# Residue by Residue at a Nanobody–DUF192 Interface

Target, a DUF192 domain-containing protein from Pseudomonadota: MTRAGRFGALALAVLWGTASAAASDARLPLRIGPHAFQVELAATPQQRQRGLMGRTHLAADGGMLFVFEQPGRHCFWMHDTPLPLSIAFIDSAGRIASLADMQPRTETPHCPSADVRYALEVRQGEFQRRGITARMQVGGLPQ

Starting nanobody, numbered sequentially along the chain as the target is: QVQLQESGGGLVQPGGSLRLSCAASGTTDTFEFVGWYRQAPGKERELVASIQTNSPPYYAESVEGRFTISRDNVKNTLYLQMNSLKPEDTAMYYCRDLISDSWGQGTQVTVSS

Computed backbone of the complex, before any changes:
Amino acid sequence: MTRAGRFGALALAVLWGTASAAASDARLPLRIGPHAFQVELAATPQQRQRGLMGRTHLAADGGMLFVFEQPGRHCFWMHDTPLPLSIAFIDSAGRIASLADMQPRTETPHCPSADVRYALEVRQGEFQRRGITARMQVGGLPQ
Amino acid sequence: QVQLQESGGGLVQPGGSLRLSCAASGTTDTFEFVGWYRQAPGKERELVASIQTNSPPYYAESVEGRFTISRDNVKNTLYLQMNSLKPEDTAMYYCRDLISDSWGQGTQVTVSS
């Protein structure tokens, strides 16, 4: 018997994957100086292309980390992205190369100042509010 | 400065096909992030498809599966293959280099209903 448990399964829900709200369960902790973020991961080409498109809410310590297979000048835009975002472009050594604020629903490209392997998008203003600037190290990045 | 010239527009029946071309000249060695836009009468200009180096092509939902964007880096030319055309595809089509924010003059596509 056991837990019979299930058993769950039974009652609550069924639609586990229904989660409209739980966009991703895979949150990655990142740290920049004393500041912690819990971010979603975009590591496949499809995940990176989708990004935060359509998203209207993001926690103050939330965001999305984009991981590229190779370093490069990876440009970003805000096509179909209603939420105002800031981006930090991060090189292969984990240092922030440059940052930008990005206006919602614009297709102006925002390109890093150097080759980068990662980009971190957060709610616009969260880097400024925390004093996060270029040359700072980002901890917790996947290899 | 990048200069862009579209061609290949015209009048076509529903279900037909057209291939648009965009020739780039000037300083074009950064043809890195480029796309096709369209503007139908009375509407705002909208993104149709785009290509960025090291990323899969992006397509607007209304054209996915029917249109194919491609790029020839030797000729510095961007293409849009448009199949299964519908009256709703009638618009002026523009090529854009998103990095330099350069636009072509446009080529008209008309799908007669």

The structures here are computed models, and the direction of every change in binding was likewise predicted by computation, not confirmed by measurement.

## CDR1, CDR2 and CDR3 across the target's loops

Each round mutated the best design so far, the parent sequence, which at first was the starting nanobody. The first round combined F33L in CDR1 with P56L, P57F and Y58I in CDR2. In the parent, F33 packed on the target's C75, W77 and P109. P56 lay against P45, and the backbones of P56 and P57 hydrogen-bonded to Q49. Y58 packed on Q49 and H79 and hydrogen-bonded to H79. The variant is predicted to bind much more weakly, so the parent sequence stayed. The model could not place it reliably on the target, so there are no new contacts to read. One likely factor is that isoleucine cannot replace the polar hydroxyl of Y58.

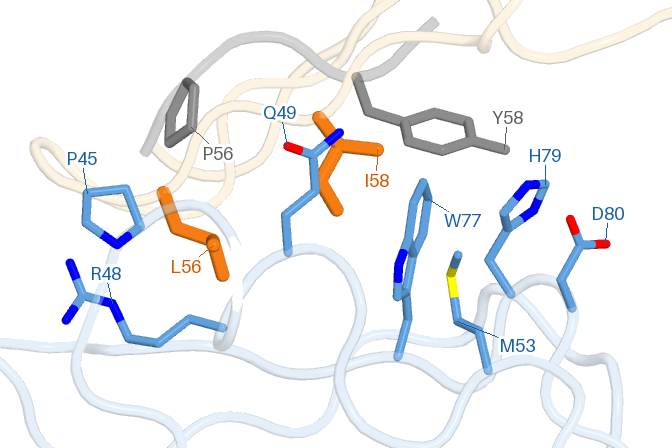
Y58I and P56L near target residues P45, Q49 and H79, with the old side chains in gray, the new ones in orange and the target's residues in blue. In every panel, a dashed line is a polar contact in that particular model; the text goes by what most predictions agree on, which may be fewer bonds.

The next round made a subtler change at the same tyrosine, Y58F, together with I99V in CDR3, where I99 had packed on P109. This pair was a far poorer predicted binder, and the parent sequence was kept. Again no dependable placement emerged. Y58F removes only a hydroxyl, which suggests that the polar group matters beside H79, though I99V may share the blame.

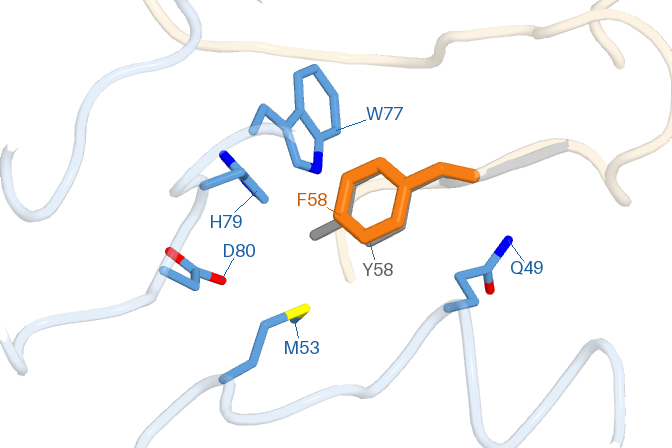
Y58F, laid onto the earlier design's pose, near target residues Q49, M53 and H79.

P57M and L98S came next. P57 offered its backbone hydrogen bond to Q49, while L98, in CDR3, packed on W77 and P109. The calculation strongly disfavored the pair, and the parent sequence did not change. With no trustworthy pose, the reason can only be inferred: serine is small and polar, a poor substitute for leucine against W77 and P109.

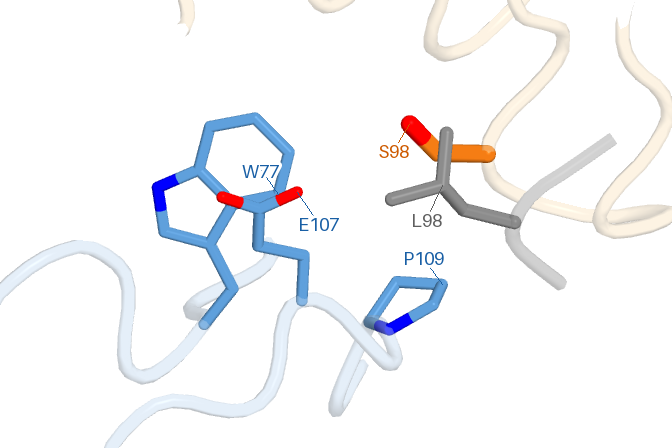
L98S near target residues W77, E107 and P109.

## CDR2 beside P45, R48 and Q49

The following round paired N54D with P56A. N54 had no lasting contact with the target, and P56 had its packing on P45 and its backbone bond to Q49. The variant is predicted to bind much more tightly, and both mutations were carried into the parent sequence. D54 now packed on H74, and its backbone hydrogen-bonded to R48. A56 packed on P45, Q46 and Q49 and formed a backbone-to-backbone hydrogen bond with P45. Y58 also reached M53, and I99 reached C75. There were losses too: F33 kept only W77, and P57 gave up its bond to Q49. The negative charge of D54 probably suits the neighborhood of positively charged R48, but the two mutations were not separated.

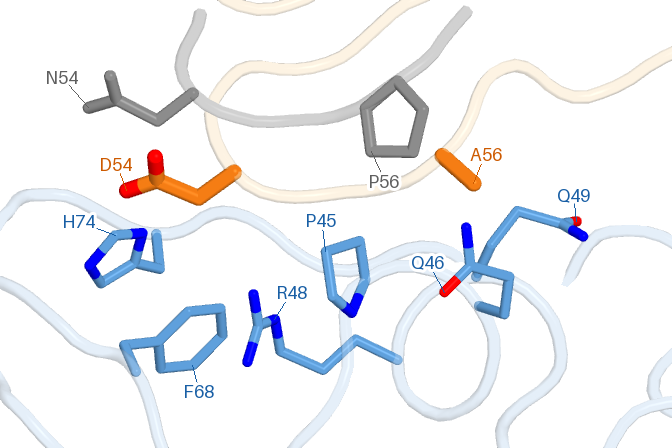
P56A and N54D near target residues P45, Q46, R48, Q49 and H74.

A56G and Y58N were then tried together. A56 held P45, Q46 and Q49, while Y58 packed on Q49, M53 and H79 and hydrogen-bonded to H79 and D80. By the model, this variant is far less likely to bind, and the parent sequence remained. G56 kept its backbone bond with P45 but lost the packing. N58 touched only Q49, through packing and a hydrogen bond. Asparagine is polar but has no aromatic ring, which probably explains the lost contacts with M53 and H79.

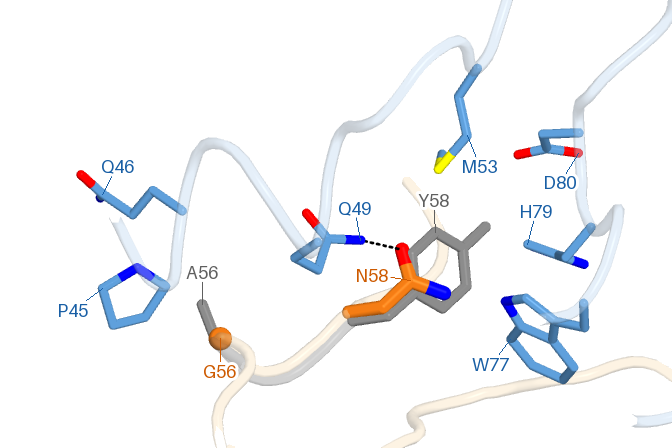
Y58N and A56G near target residues P45, Q49, M53, H79 and D80.

F33Y and D54E made up the next round, with F33 packed on W77 and D54 placed by R48 and H74. Predicted binding was plainly reduced, though not drastically, and the parent sequence stood. Yet the modelled contacts grew. Y33 packed on C75 and W77 and hydrogen-bonded to W77; E54 formed a salt bridge with R48 and reached F68, E69 and Q70. The contacts therefore do not explain the result. One possibility is that the longer acid sits uncomfortably close to E69, which is also negatively charged.

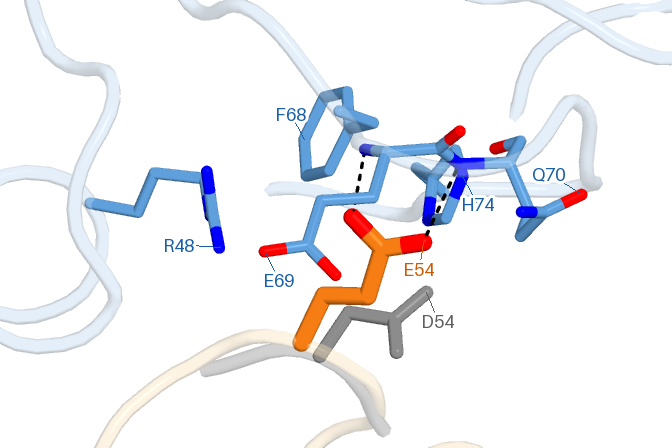
D54E near target residues R48, F68, E69, Q70 and H74.

## CDR2 near R48 and the C75 loop

S55F was joined by I99L. S55 had only grazed P45, R48 and Q49, and I99 packed on C75. The result was a much better predicted binder, and both mutations entered the parent sequence. F55 packed on R48, F68 and F76, L99 covered P109 as well as C75, and D54 now touched F68. An aromatic side chain in place of a small polar one plausibly suits the two target phenylalanines, although L99 may have contributed.

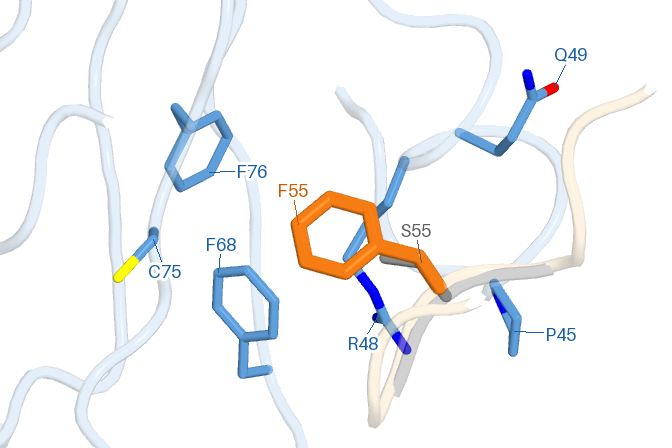
S55F near target residues R48, Q49, F68 and F76.

That new phenylalanine was mutated in the next round, F55M, alongside F33I, which altered the residue packed on W77. The variant was a poorer predicted binder by a clear margin, and the parent sequence was retained. M55 still packed on R48, F68 and F76 and added Q49, but I33 no longer held W77 and made only slight contact with C75 and P109. L99 also came away from C75. Losing the aromatic ring of F33 beside W77 is the likelier cause.

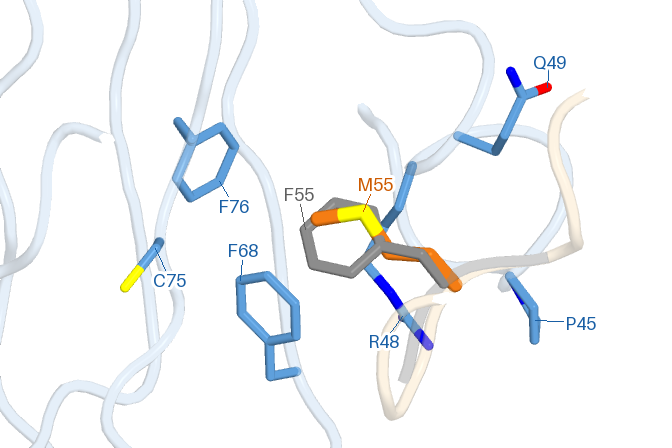
F55M near target residues R48, Q49, F68 and F76.

F55M returned in the next round, this time with A56T. F55 packed on R48, F68 and F76; A56 sat against P45, Q46 and Q49. The pair is predicted to bind much more weakly, leaving the parent sequence as it was. M55 kept R48 and met Q49 but lost both phenylalanines. T56 packed on P45 and Q46, exchanging its backbone bond with P45 for one to Q49. The flexible, non-aromatic methionine may hold F68 and F76 less dependably than phenylalanine does.

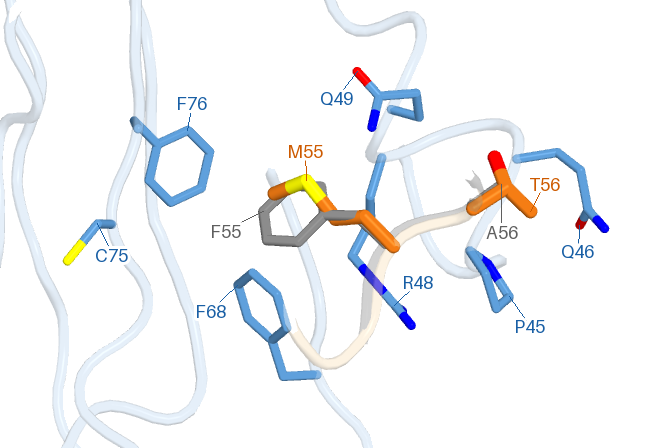
F55M and A56T near target residues P45, Q46, R48, F68 and F76.

## CDR3 beside W77, E107 and P109

Four mutations came together next: E32T and V34A in CDR1, Q52N in CDR2 and L98V in CDR3. E32 and V34 had no lasting target contact, Q52 hydrogen-bonded to the backbone of C75, and L98 packed on W77. Predicted binding was plainly improved, and all four were carried forward. V98 packed on P109 as well as W77, N52 kept the bond to C75, and F33 regained C75. R96 exchanged its salt bridge with E107 for a hydrogen bond to that residue's backbone. Valine is still nonpolar, which fits this surface, but nothing shows which mutation mattered most.

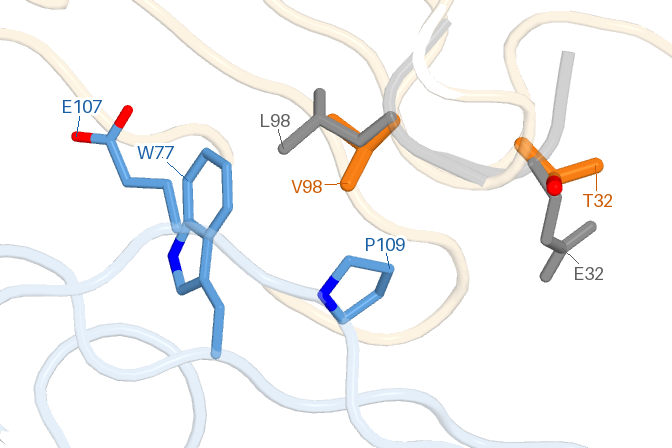
L98V and E32T near target residues W77, E107 and P109.

The next variant carried F33H, F55A, P57I and Y58P. F33 packed on C75 and W77, F55 on R48, F68 and F76, and Y58 on Q49, M53 and H79 with a hydrogen bond to H79; P57 made only slight contact with Q49. The combination was heavily disfavored by the calculation, and the parent sequence held. The model gave no credible placement. Cutting F55 back to alanine and Y58 to proline removes two aromatic side chains, a probable source of trouble.

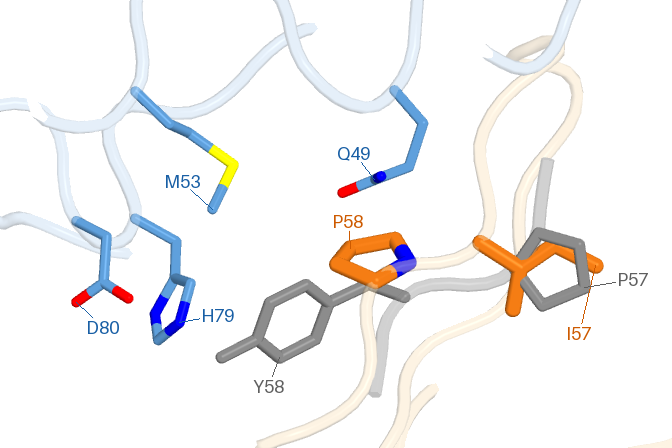
Y58P and P57I, laid onto the earlier design's pose, near target residues Q49, M53, H79 and D80.

A56L, Y58R, V98H and L99F were then combined. A56 and Y58 had the contacts already described, V98 packed on W77 and P109, and L99 on C75 and P109. This was a far poorer predicted binder, so the parent sequence persisted. L56 kept its packing but not its backbone bond with P45. R58 kept M53 and hydrogen-bonded to the backbone of Q49, but lost H79. H98 lost P109, F99 shifted from P109 to C111, and R96 lost its bond to E107. A charged, non-aromatic arginine seems a poor replacement for tyrosine beside H79.

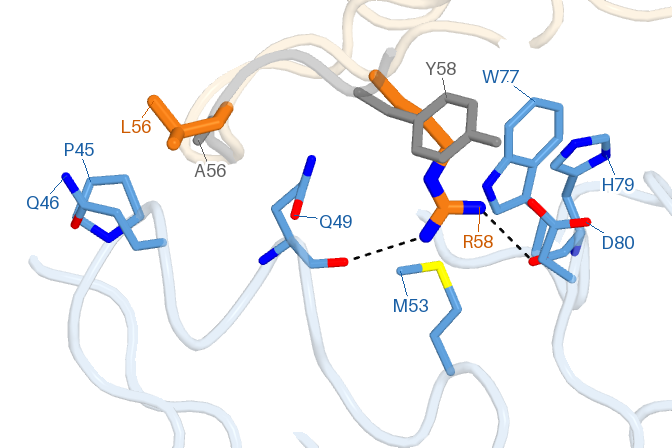
Y58R and A56L near target residues P45, Q49, M53 and H79.

## CDR2 and CDR3 together

Another round joined N52Q, D54G, F55V and V98F. N52 hydrogen-bonded to the backbone of C75, D54 packed on F68 and H74 with its backbone bonded to R48, F55 covered R48, F68 and F76, and V98 lay on W77 and P109. The model rates this variant much less likely to bind; the parent sequence was unchanged. Q52 and F98 kept their contacts, and G54 kept only its backbone bond. V55 touched Q49 alone, perhaps because valine is too small to reach the two phenylalanines.

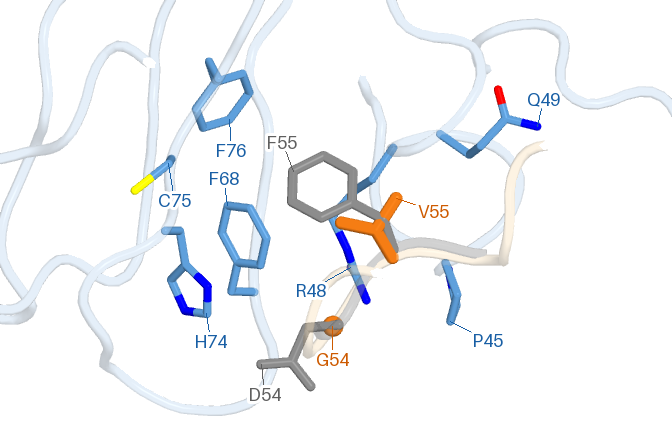
F55V and D54G near target residues R48, Q49, F68, H74 and F76.

F33K, F55L, A56L and R96Y followed. They replaced the aromatic contact with C75 and W77, the one with R48, F68 and F76, the small residue against P45, Q46 and Q49, and the arginine bonded to the backbone of E107. Predicted binding was greatly reduced, and the parent sequence stayed in place. No reliable pose was found. Placing a charged lysine where F33 had met W77 is one plausible reason among several.

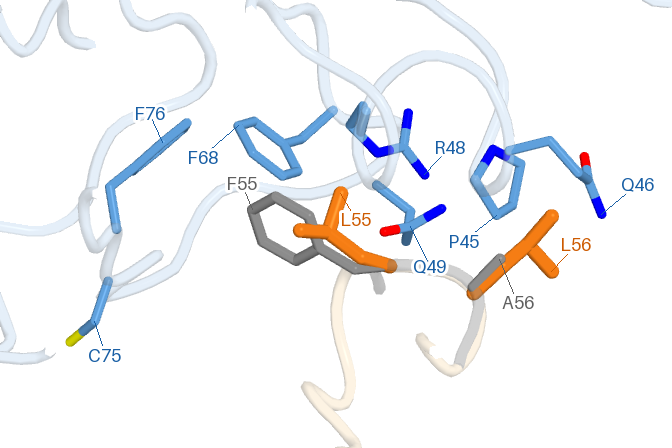
F55L and A56L, laid onto the earlier design's pose, near target residues P45, R48, F68 and F76.

F55G and L99M were paired next, changing the side chain over R48, F68 and F76 and the one on C75 and P109. The variant is predicted to bind far more weakly, and the parent sequence was kept. G55 had no lasting contact, while M99 moved from P109 to C111. D54 formed a salt bridge with R48 but left F68 and H74. Glycine has no side chain to pack, and the new salt bridge evidently did not compensate in the model.

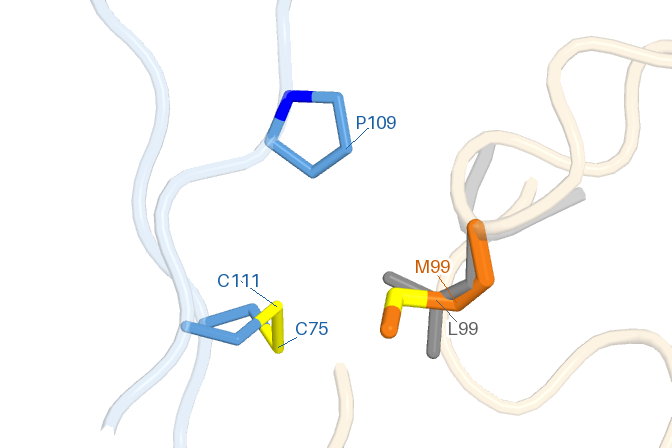
L99M near target residues C75, P109 and C111.

D54L and R96E altered the charges at two places: D54 beside R48, F68 and H74, and R96 at the backbone of E107. By a wide margin, the calculation disfavored them, and the parent sequence survived. The pose was too uncertain to interpret. R96E would put a negative charge near negatively charged E107, so repulsion is a reasonable inference.

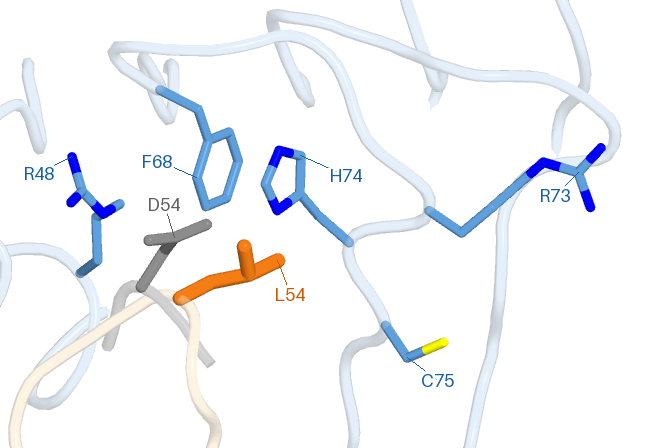
D54L, laid onto the earlier design's pose, near target residues R48, F68 and H74.

The next set was N52Y, D54I, F55W and L99M, affecting the bond to C75, the contacts around R48, F68 and H74, the F55 packing and the CDR3 contact with C75 and P109. It was a much poorer predicted binder, and the parent sequence was not replaced. Y52 and I54 kept their contacts, and Y52 also packed on C75. W55 held R48 and F76 and met Q49 but lost F68; M99 lost P109, and F33 lost C75. Tryptophan's greater bulk may fit less well than phenylalanine here, though the retained contacts leave much unexplained.

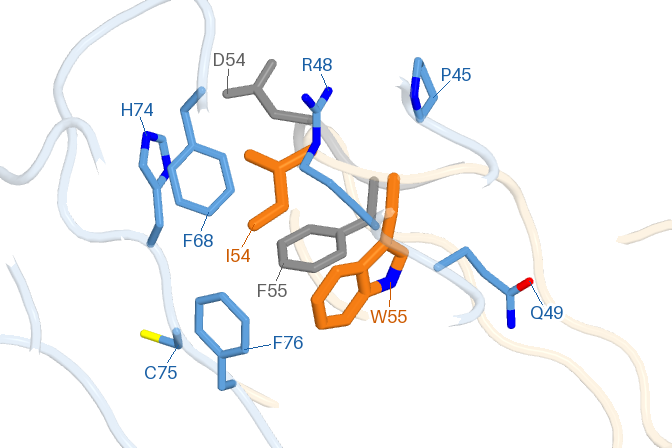
F55W and D54I near target residues R48, Q49, F68, H74 and F76.

The best design overall is therefore the parent sequence that gained T32, A34, N52 and V98, on top of D54, A56, F55 and L99. It is a much better predicted binder than the starting nanobody.

Final design: QVQLQESGGGLVQPGGSLRLSCAASGTTDTFTFAGWYRQAPGKERELVASINTDFAPYYAESVEGRFTISRDNVKNTLYLQMNSLKPEDTAMYYCRDVLSDSWGQGTQVTVSS

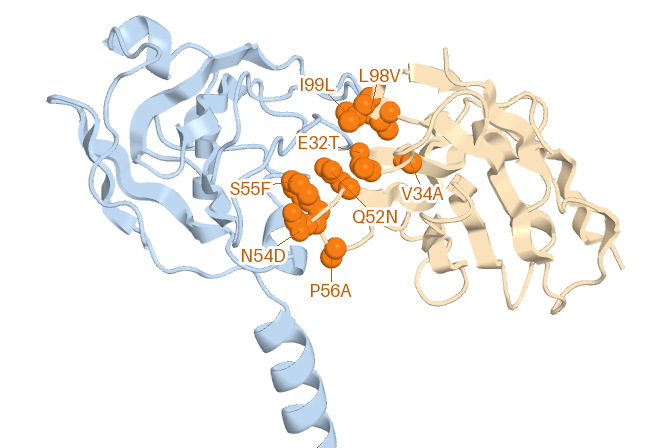
The whole final complex, with the target in pale blue, the binder in pale orange and the side chains that differ from the start as orange spheres.

## What this target wants from a binder

No mutation was tested alone, so these lessons describe what the predictions favor, not proven causes.

The predictions favor aromatic residues at three binder positions. F33 faces C75 and W77, and no replacement, including tyrosine, was favored. F55 covers R48, F68 and F76; smaller, non-aromatic and bulkier side chains all appeared in weaker predicted variants. Y58 offers both a ring and a hydroxyl to the area around Q49, M53 and H79, and even the change to phenylalanine came in a disfavored pair.

Beside R48, a short acid, D54, is favored. Glutamate gained contacts but not predicted binding, so more contacts are no guarantee. Next to P45, Q46 and Q49, small A56 is preferred; glycine, threonine and leucine all came in losing combinations.

In CDR3, modest nonpolar side chains suit W77, C75 and P109: V98 and L99 in the final design. Polar or larger aromatic replacements are best avoided there, as is methionine at position 99. R96 is worth keeping near E107, where a negative charge looks especially risky. N52 bonds to the backbone of C75, but glutamine and tyrosine did so too, so the preference for asparagine is uncertain.